# Mutating an antibody Fv against the copper chaperone CopZ

The target was CopZ from Staphylococcus haemolyticus, a small protein that carries copper inside the cell. The binding site lay mainly on its helices and extended across a loop onto a neighbouring strand.

Target sequence: MINKVINVEGMSCDHCRNAVESALAKLNGVTSAEVDLDKNQVRVDYDENRVSVEQMKEAIEDQGYDVK

Starting Fv: VH: QVQLVQSGAEVKKPGASVKVSCKASGYTLTSFRLNWMRQAPGQGLEWMGWIRPKYDTSTYADKFQGRVTFTLDTSISTAYMELSRLRSDDTAVYYCARPVGGKSGDGLGFEIWGQGTLVTVSS VL: DVVMTQSPLSLPVTLGQPASISCRSSQSLQLLGRINFVHWYLQKPGQSPQLLIYLGSNRASGVPDRFSGSGSGTDFTLKISRVEAEDVGVYYCMQDLQEPYTFGQGTKLEIK

Predicted structure:
Amino acid sequence: MINKVINVEGMSCDHCRNAVESALAKLNGVTSAEVDLDKNQVRVDYDENRVSVEQMKEAIEDQGYDVK
Amino acid sequence: QVQLVQSGAEVKKPGASVKVSCKASGYTLTSFRLNWMRQAPGQGLEWMGWIRPKYDTSTYADKFQGRVTFTLDTSISTAYMELSRLRSDDTAVYYCARPVGGKSGDGLGFEIWGQGTLVTVSS
Amino acid sequence: DVVMTQSPLSLPVTLGQPASISCRSSQSLQLLGRINFVHWYLQKPGQSPQLLIYLGSNRASGVPDRFSGSGSGTDFTLKISRVEAEDVGVYYCMQDLQEPYTFGQGTKLEIK
């Protein structure tokens, strides 16, 4: 299990949190996803053998947010 | 204002096809998945599938696989649902709906619904 | 497929009284121990469904605060604290965790 912080631009509201967290939650291997709106970040715990950082970034981008 | 406006009611014979349109306004059609549902008279709602316009990819519920096709004409901000080999139990109101989303989205329930298109299949 | 079972299917309520609608899923709709993929809709007579609650407890835009959602896992509840005449219609729960997305049978709320 790895903990990673992903920087995400454009998250300004509770709906944005819900969108990002739910998209990450659906990925097999993600065990925690917590958005911090003030920091434009999401903290993710994941199993590196089941999901990649690139898959998580794609899931966030598919919700319309830019990942740094 | 964000809205989805659907084509008018249709009457079809068994064996025919129907193509229902769903025109998006107030947002960019390609930014959101579009879901299709139907509701038989006096009955509940049934999900038929979605199209993801960004990638022009679709998923169909198994019940409709092989009979339903979702297409797009992005030049007029319009999505289409075509159902073929109609039978009397396809009589229903058909809806398009967009999920809750910020800039785009694909999975937080259905926030914006079209007004519905009644398709009647009778011999 | 995930089966969504609502109760009651018919709900006569006196104006101004509370109402409660239950939805039970055949499988857990919860991910990460806290995110529930269940949504509630109201279909007023002659209208399209409208979203009331998404992800179990979040009110959609423009929905009065007399509507609330709760529950987790397989058991979910929609509550109306004081029923108004405009609340008449059929209420549906829906899950979008697993395809095919599925709806409950509906609960018809009427003023008695």

All structures and binding effects described here were computed, and confirming them would take experiments. The prefixes H: and L: mark the antibody's heavy and light chains, and unprefixed residues belong to CopZ. Numbering is sequential along each chain and follows no antibody scheme.

At the start, the light chain covered Asn18, Glu21, Ser22, Ala25 and Lys26, while the heavy chain reached His15 and the region around Asp62. Each step was made from, and compared with, the best design so far, called the baseline.

## Step 1: H:lysine 103 to arginine

Following this CDR-H3 mutation, predicted binding was probably reduced. The lysine had only grazed CopZ, whereas the arginine lay against Asp62, Gln63 and Gly64 and formed backbone hydrogen bonds there. However, Asn18 lost its hydrogen bond with L:Tyr54 and its contact with H:Leu108, which may have outweighed the gain. The baseline was unchanged.

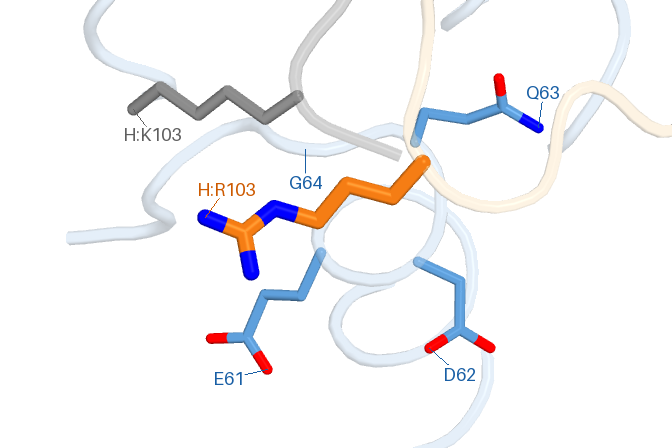
H:lysine 103 to arginine near Asp62, Gln63 and Gly64, with the old side chain gray, the new one orange and target residues blue. Only one of the repeated predictions is pictured each time, with dashes for its possible hydrogen bonds; the discussion ignores those that don't recur across predictions.

## Step 2: H:lysine 103 to arginine and L:asparagine 58 to phenylalanine

Binding with this pair held about level in the prediction. H:Arg103 rested against Gln63 and Gly64, and in CDR-L2 a ring contact replaced the asparagine's hydrogen bond to Asn18. The phenylalanine may have offset a cost of the arginine, although that cost was itself uncertain. Neither mutation was kept.

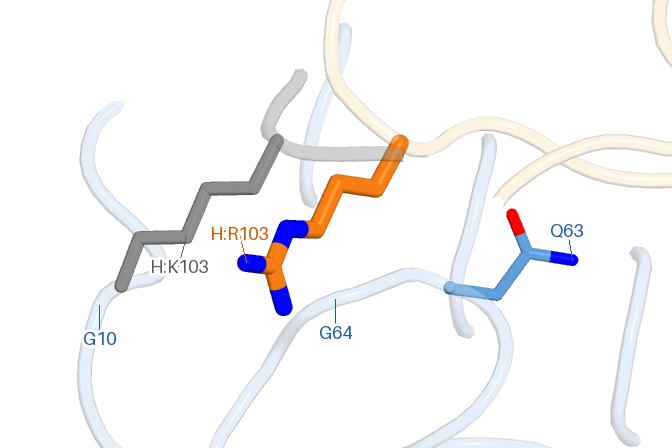
H:lysine 103 to arginine, with Gly10, Gln63 and Gly64.

## Step 3: H:valine 100 to leucine, H:lysine 103 to serine, H:serine 104 to proline and H:aspartate 106 to serine

The thing to know about these mutations is that they weakened the modelled interaction. The new serines formed hydrogen bonds, H:Ser103 with Asp62 and Gln63, and H:Ser106 with Lys26. But H:Leu100 lost the valine's contact with His15, and H:Pro104, having neither a hydroxyl nor a backbone NH, gave up the serine's hydrogen bonds to Asp62, Gln63 and Gly64. No single mutation could be blamed, and all were discarded.

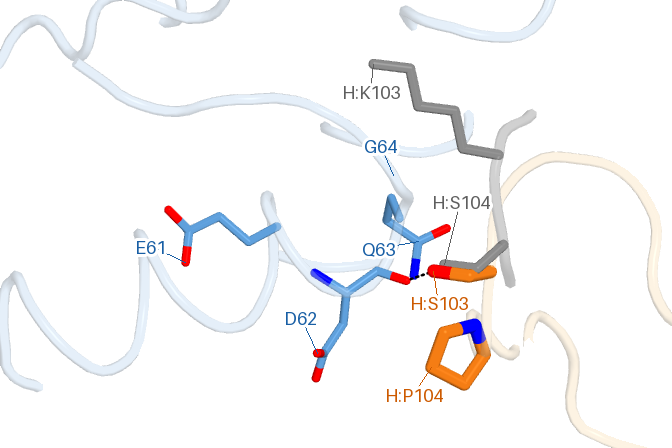
H:lysine 103 to serine and H:serine 104 to proline, beside Glu61 through Gly64.

## Step 4: H:aspartate 106 to glycine and L:asparagine 58 to phenylalanine

There was reason to expect that this pair made binding stronger. L:Phe58 again traded a hydrogen bond for packing against Asn18. H:Asp106 had brushed Gln63, while the glycine skimmed His15, Cys16 and Ala19. H:Gly102 gained backbone hydrogen bonds to Gln63 and Tyr65, and H:Lys54 formed a salt bridge with Glu61, although H:Val100 and H:Ser104 lost their steady contacts.

Glycine's flexibility may have let CDR-H3 settle differently, but neither mutation was tested alone. Both entered the new baseline.

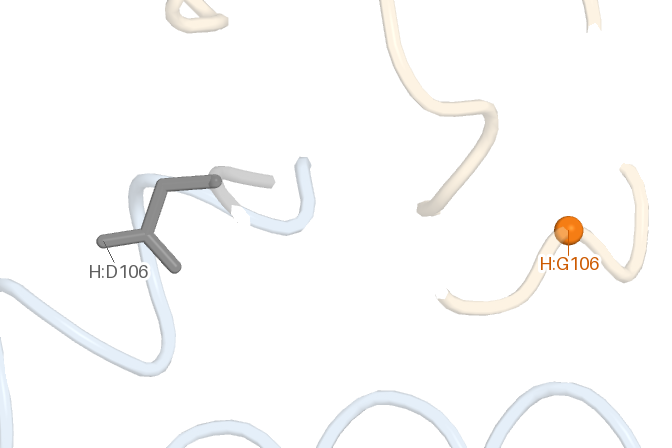
H:aspartate 106 to glycine, with no target residue near enough to be drawn.

## Step 5: H:lysine 103 to arginine and H:serine 104 to glutamate

For these mutations, the model expected binding to fall slightly. The arginine kept the contact that the lysine now made with Gly10 and added a salt bridge to Asp66. H:Glu104, like the serine, found no lasting partner. The contacts did not explain the small decline, and the baseline stood.

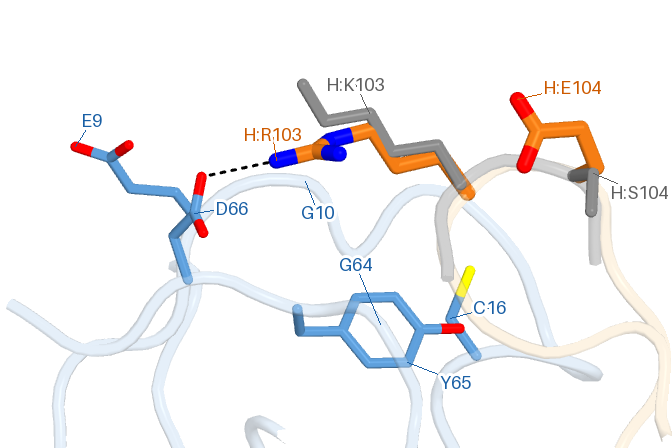
H:lysine 103 to arginine and H:serine 104 to glutamate, near Gly10, Tyr65 and Asp66.

## Step 6: L:isoleucine 35 to tyrosine

Following this CDR-L1 mutation, computed binding was reduced. The isoleucine had fitted against Glu21 and Ser22. Tyrosine kept those contacts, hydrogen-bonded to Glu21 and reached Asn18, but L:Tyr54 lost its bond to Asn18 and L:Leu32 left Ser32. The larger ring may have disturbed its neighbours, and isoleucine was retained.

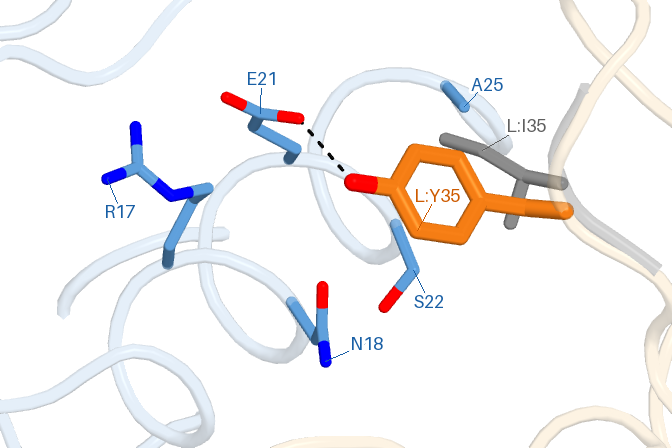
L:isoleucine 35 to tyrosine, beside Asn18, Glu21 and Ser22.

## Step 7: L:leucine 55 to threonine and L:phenylalanine 58 to asparagine

Predicted binding with these CDR-L2 mutations worsened. The leucine had spanned Asn18 and Ser22, whereas the shorter threonine reached only Asn18, to which it hydrogen-bonded. The restored L:Asn58 hardly met Asn18, and L:Tyr54 lost its bond there. Poorer coverage of the helix was a plausible cause, and the pair was dropped.

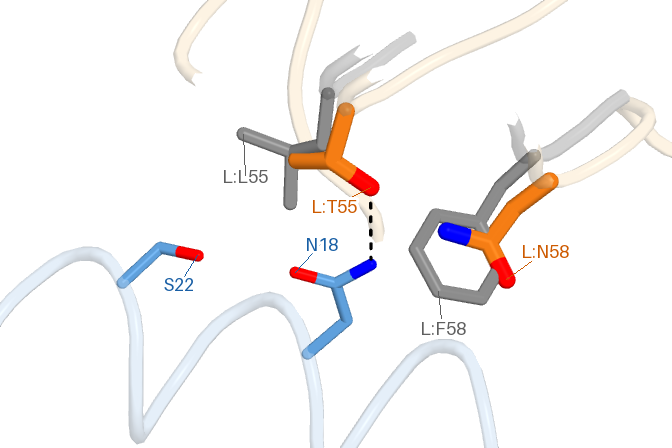
L:leucine 55 to threonine and L:phenylalanine 58 to asparagine, with Asn18 and Ser22.

## Step 8: H:lysine 103 to arginine

The thing to know about arginine on this baseline is that it left predicted binding about the same. The pose shifted, and the residue moved from Gly10 to Asp62, pairing with its backbone. H:Ser104 gained hydrogen bonds, but the links that H:Gly102 and H:Lys54 had acquired in step 4 disappeared. The exchange appeared even, and lysine stayed.

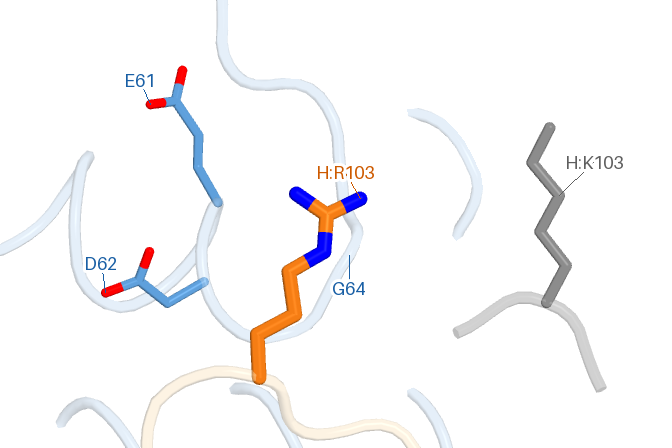
H:lysine 103 to arginine, with Glu61, Asp62 and Gly64.

## Step 9: L:leucine 55 to threonine

There was reason to expect that this mutation alone made binding far weaker. Threonine again hydrogen-bonded to Asn18, while the Ser22 contact and the bond from L:Tyr54 to Asn18 were lost. A small polar group seemed a poor substitute for leucine's nonpolar bulk. The result also suggested that threonine could account for the loss in step 7 without any penalty from removing L:Phe58. Leucine was kept.

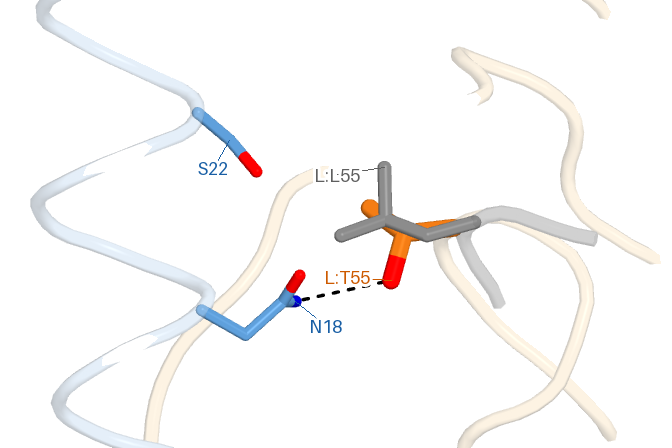
L:leucine 55 to threonine, beside Asn18 and Ser22.

## Step 10: H:lysine 103 to methionine

For methionine, the model expected binding to hold. In a shifted pose, the residue left Gly10 for Asp62, Gln63 and Gly64, bonding to the Asp62 backbone, while H:Lys54 switched from Glu61 to Asp62. A positive charge therefore seemed dispensable at the mutated position. The baseline did not change.

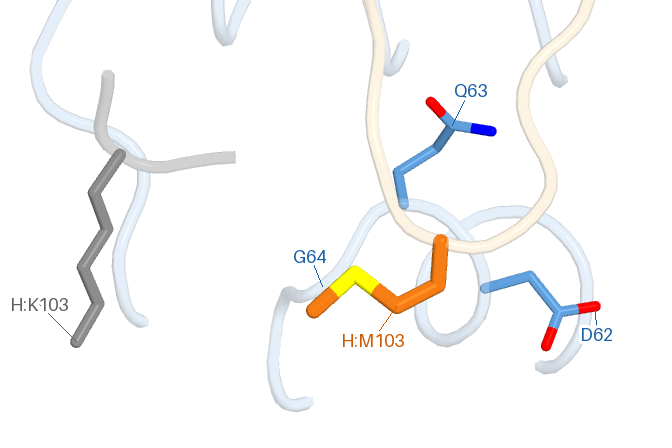
H:lysine 103 to methionine, with Asp62, Gln63 and Gly64.

## Step 11: H:arginine 33 to aspartate, H:valine 100 to leucine, H:lysine 103 to arginine and H:serine 104 to glutamate

Following these mutations, predicted binding was enhanced, and all four entered the baseline. The pose shifted, H:Leu100 reached His15 where the valine had not, and H:Arg103 lay against Gly64 instead of Gly10. H:Asp33 lacked the arginine's faint contact with Asp62, and H:Glu104 sat near that acid despite their like charges. Asp62 also exchanged its salt bridge with H:Arg52 for bonds to H:Lys54 and H:Tyr55.

H:Arg103 and H:Glu104 had been slightly unfavourable as a pair in step 5, so H:Asp33, H:Leu100 or both presumably tipped the balance.

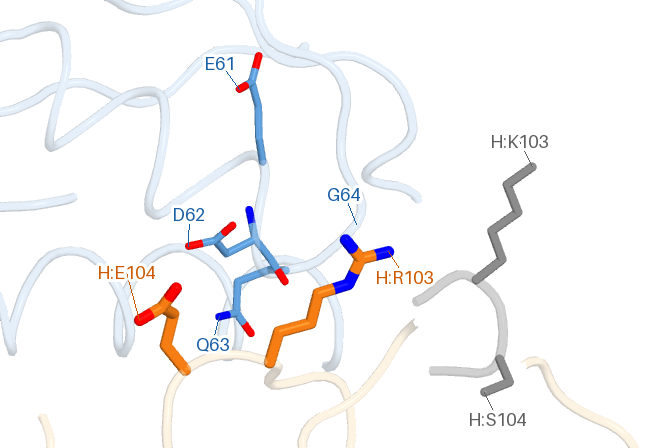
H:lysine 103 to arginine and H:serine 104 to glutamate, beside Glu61 through Gly64.

## Step 12: H:arginine 103 to lysine, H:leucine 108 to serine, L:phenylalanine 37 to glutamate and L:tyrosine 54 to asparagine

Modelled binding with this set worsened sharply. The pose moved, H:Lys103 lost Gly64, and H:Ser108 gave up the leucine's hold on Asn18 and Ala19. L:Asn54 bonded to His15 instead of Asn18. Where the phenylalanine had covered Ser22 and Lys26, L:Glu37 hydrogen-bonded to the former and salt-bridged the latter. These polar links apparently could not replace the packing of large side chains, and the set was rejected.

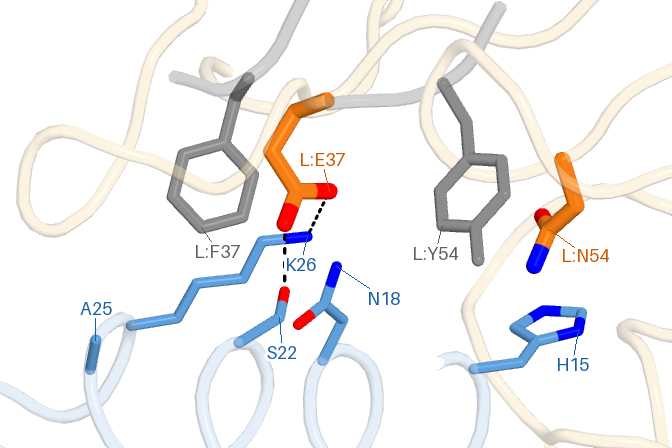
L:phenylalanine 37 to glutamate and L:tyrosine 54 to asparagine, near His15, Asn18, Ser22 and Lys26.

## Step 13: H:arginine 103 to histidine, H:glutamate 104 to histidine, L:leucine 31 to tryptophan and L:phenylalanine 37 to serine

The thing to know about this combination is that it greatly weakened the predicted interaction. H:His103 lay against Gln63 and Gly64, H:His104 made backbone hydrogen bonds, and L:Trp31 preserved the leucine's contacts with Ala25 and Lys26. L:Ser37, however, lost Ser22 and scarcely reached Lys26, while packing around Asn18 and Glu21 thinned. Removal of the phenylalanine was the likeliest cause, though it was not isolated. The baseline stood.

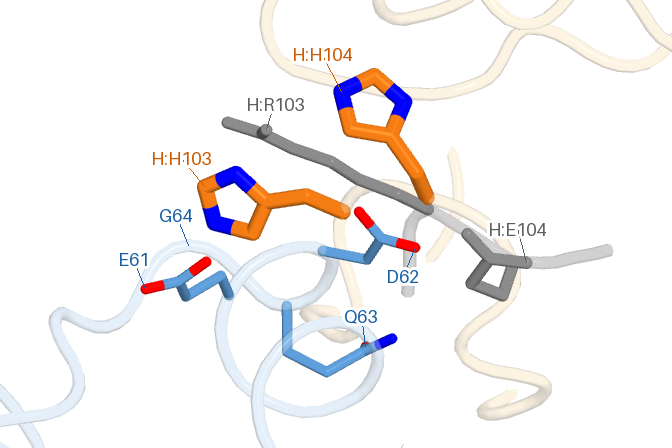
H:arginine 103 to histidine and H:glutamate 104 to histidine, beside Glu61 through Gly64.

## Step 14: H:lysine 54 to arginine and H:arginine 103 to serine

There was reason to expect that this pair made binding neither stronger nor weaker. H:Arg54 conserved the positive charge and the salt bridge to Asp62. H:Ser103 replaced packing against Gly64 with hydrogen bonds to the Asp62 backbone, and H:Leu100 slipped off His15. Gains and losses seemed to cancel, and neither mutation was adopted.

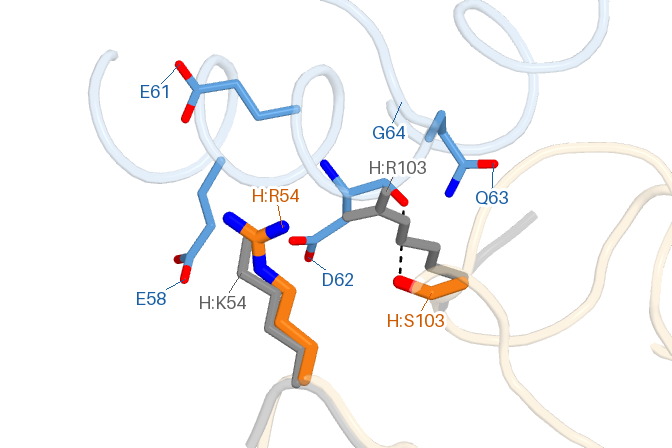
H:lysine 54 to arginine and H:arginine 103 to serine, near Glu58, Asp62 and Gly64.

## Step 15: H:glutamate 104 to arginine and L:leucine 32 to serine

For these mutations, the model expected binding to fall. H:Arg104 removed the like charge beside Asp62 and bonded to its backbone, although H:Lys54 lost its salt bridge there. L:Ser32 only skimmed the patch of Ala25, Thr31 and Ser32 that leucine had covered. That lost packing may have outweighed any relief of repulsion, and the pair was discarded.

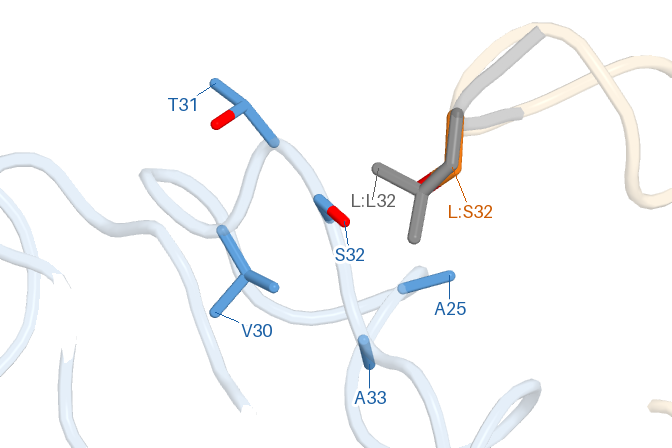
L:leucine 32 to serine, with Ala25 and Val30 through Ala33.

## Step 16: L:leucine 31 to arginine and L:isoleucine 35 to alanine

Following these mutations, computed binding was greatly reduced. The leucine had rested on Ala25 and Lys26, but the arginine merely brushed Ala25, perhaps repelled by the lysine. Alanine lost the isoleucine's contact with the helix. Between them, L:Arg34 lost its salt bridge to Glu21 and its hydrogen bond to the Ala33 backbone, suggesting that its nonpolar neighbours had helped position it. Neither mutation was kept.

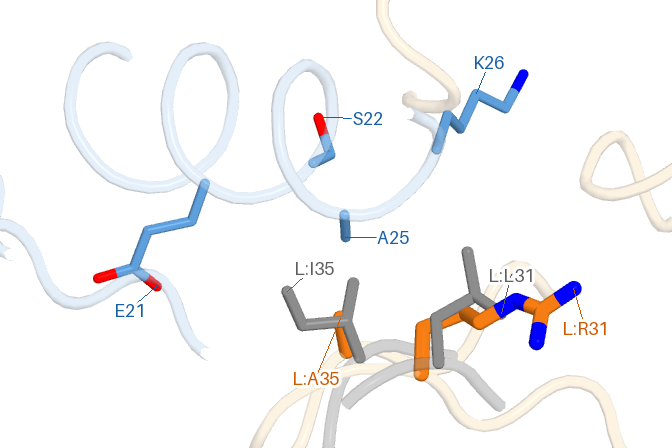
L:leucine 31 to arginine and L:isoleucine 35 to alanine, with Glu21, Ser22, Ala25 and Lys26.

## Step 17: H:arginine 52 to aspartate

Predicted binding with this CDR-H2 mutation improved, and it was carried forward. Neither residue touched CopZ consistently, so the effect was presumably indirect. H:Arg103 gained a salt bridge and a backbone hydrogen bond with Asp62, which lost its links to H:Lys54 and H:Tyr55. The charge of H:Glu104 also no longer sat close to Asp62. A better arrangement of charges was a possible explanation.

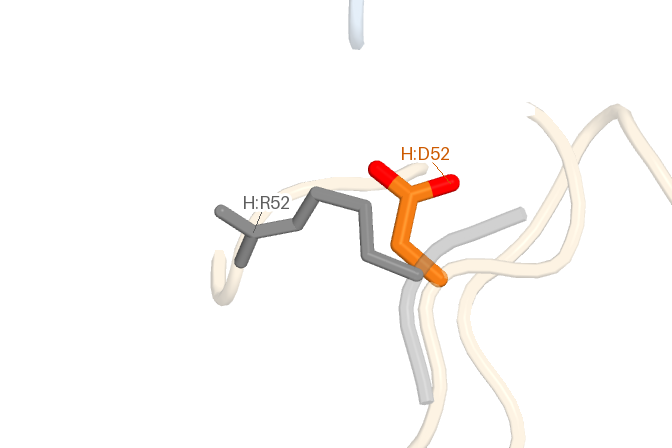
H:arginine 52 to aspartate, with no target residue near enough to be drawn.

## The final design

The design from step 17 was the best overall, with a confidently modelled interface and far better predicted binding than the start. Its new residues were H:Asp33, H:Asp52, H:Leu100, H:Arg103, H:Glu104, H:Gly106 and L:Phe58.

Final Fv: VH: QVQLVQSGAEVKKPGASVKVSCKASGYTLTSFDLNWMRQAPGQGLEWMGWIDPKYDTSTYADKFQGRVTFTLDTSISTAYMELSRLRSDDTAVYYCARPLGGREGGGLGFEIWGQGTLVTVSS VL: DVVMTQSPLSLPVTLGQPASISCRSSQSLQLLGRINFVHWYLQKPGQSPQLLIYLGSFRASGVPDRFSGSGSGTDFTLKISRVEAEDVGVYYCMQDLQEPYTFGQGTKLEIK

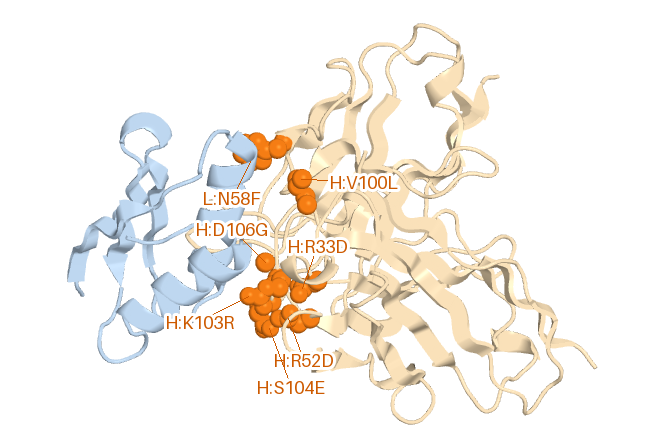
The final complex, with CopZ pale blue, the Fv pale orange and side chains that differ from the start as orange spheres.

## What CopZ wanted from a binder

The predictions favoured sizeable nonpolar side chains along the helix from Asn18 to Lys26 and the adjoining strand. The clearest cases were L:Leu55 and L:Ile35, where threonine and tyrosine, respectively, lowered predicted binding. Combined mutations also pointed to L:Leu31, L:Leu32, L:Phe37 and H:Leu108. The favoured designs kept L:Arg34 paired with Glu21 and L:Tyr54 hydrogen-bonded to Asn18. They accommodated L:Phe58 beside Asn18, though its own benefit was not established.

Around Asp62, the predictions were more tolerant and depended on context. Heavy-chain position 103 accepted several kinds of side chain, and backbone hydrogen bonds recurred. The favoured designs offered Asp62 a positively charged partner, but its identity changed, and more positive charge was not better in itself. H:Asp52 was the only gain isolated to one mutation, while H:Gly106, H:Asp33 and H:Leu100 were supported only in combination.

Above all, the predictions argued against replacing the large side chains on the helix with small or charged ones, even when the replacement offered a new hydrogen bond or salt bridge.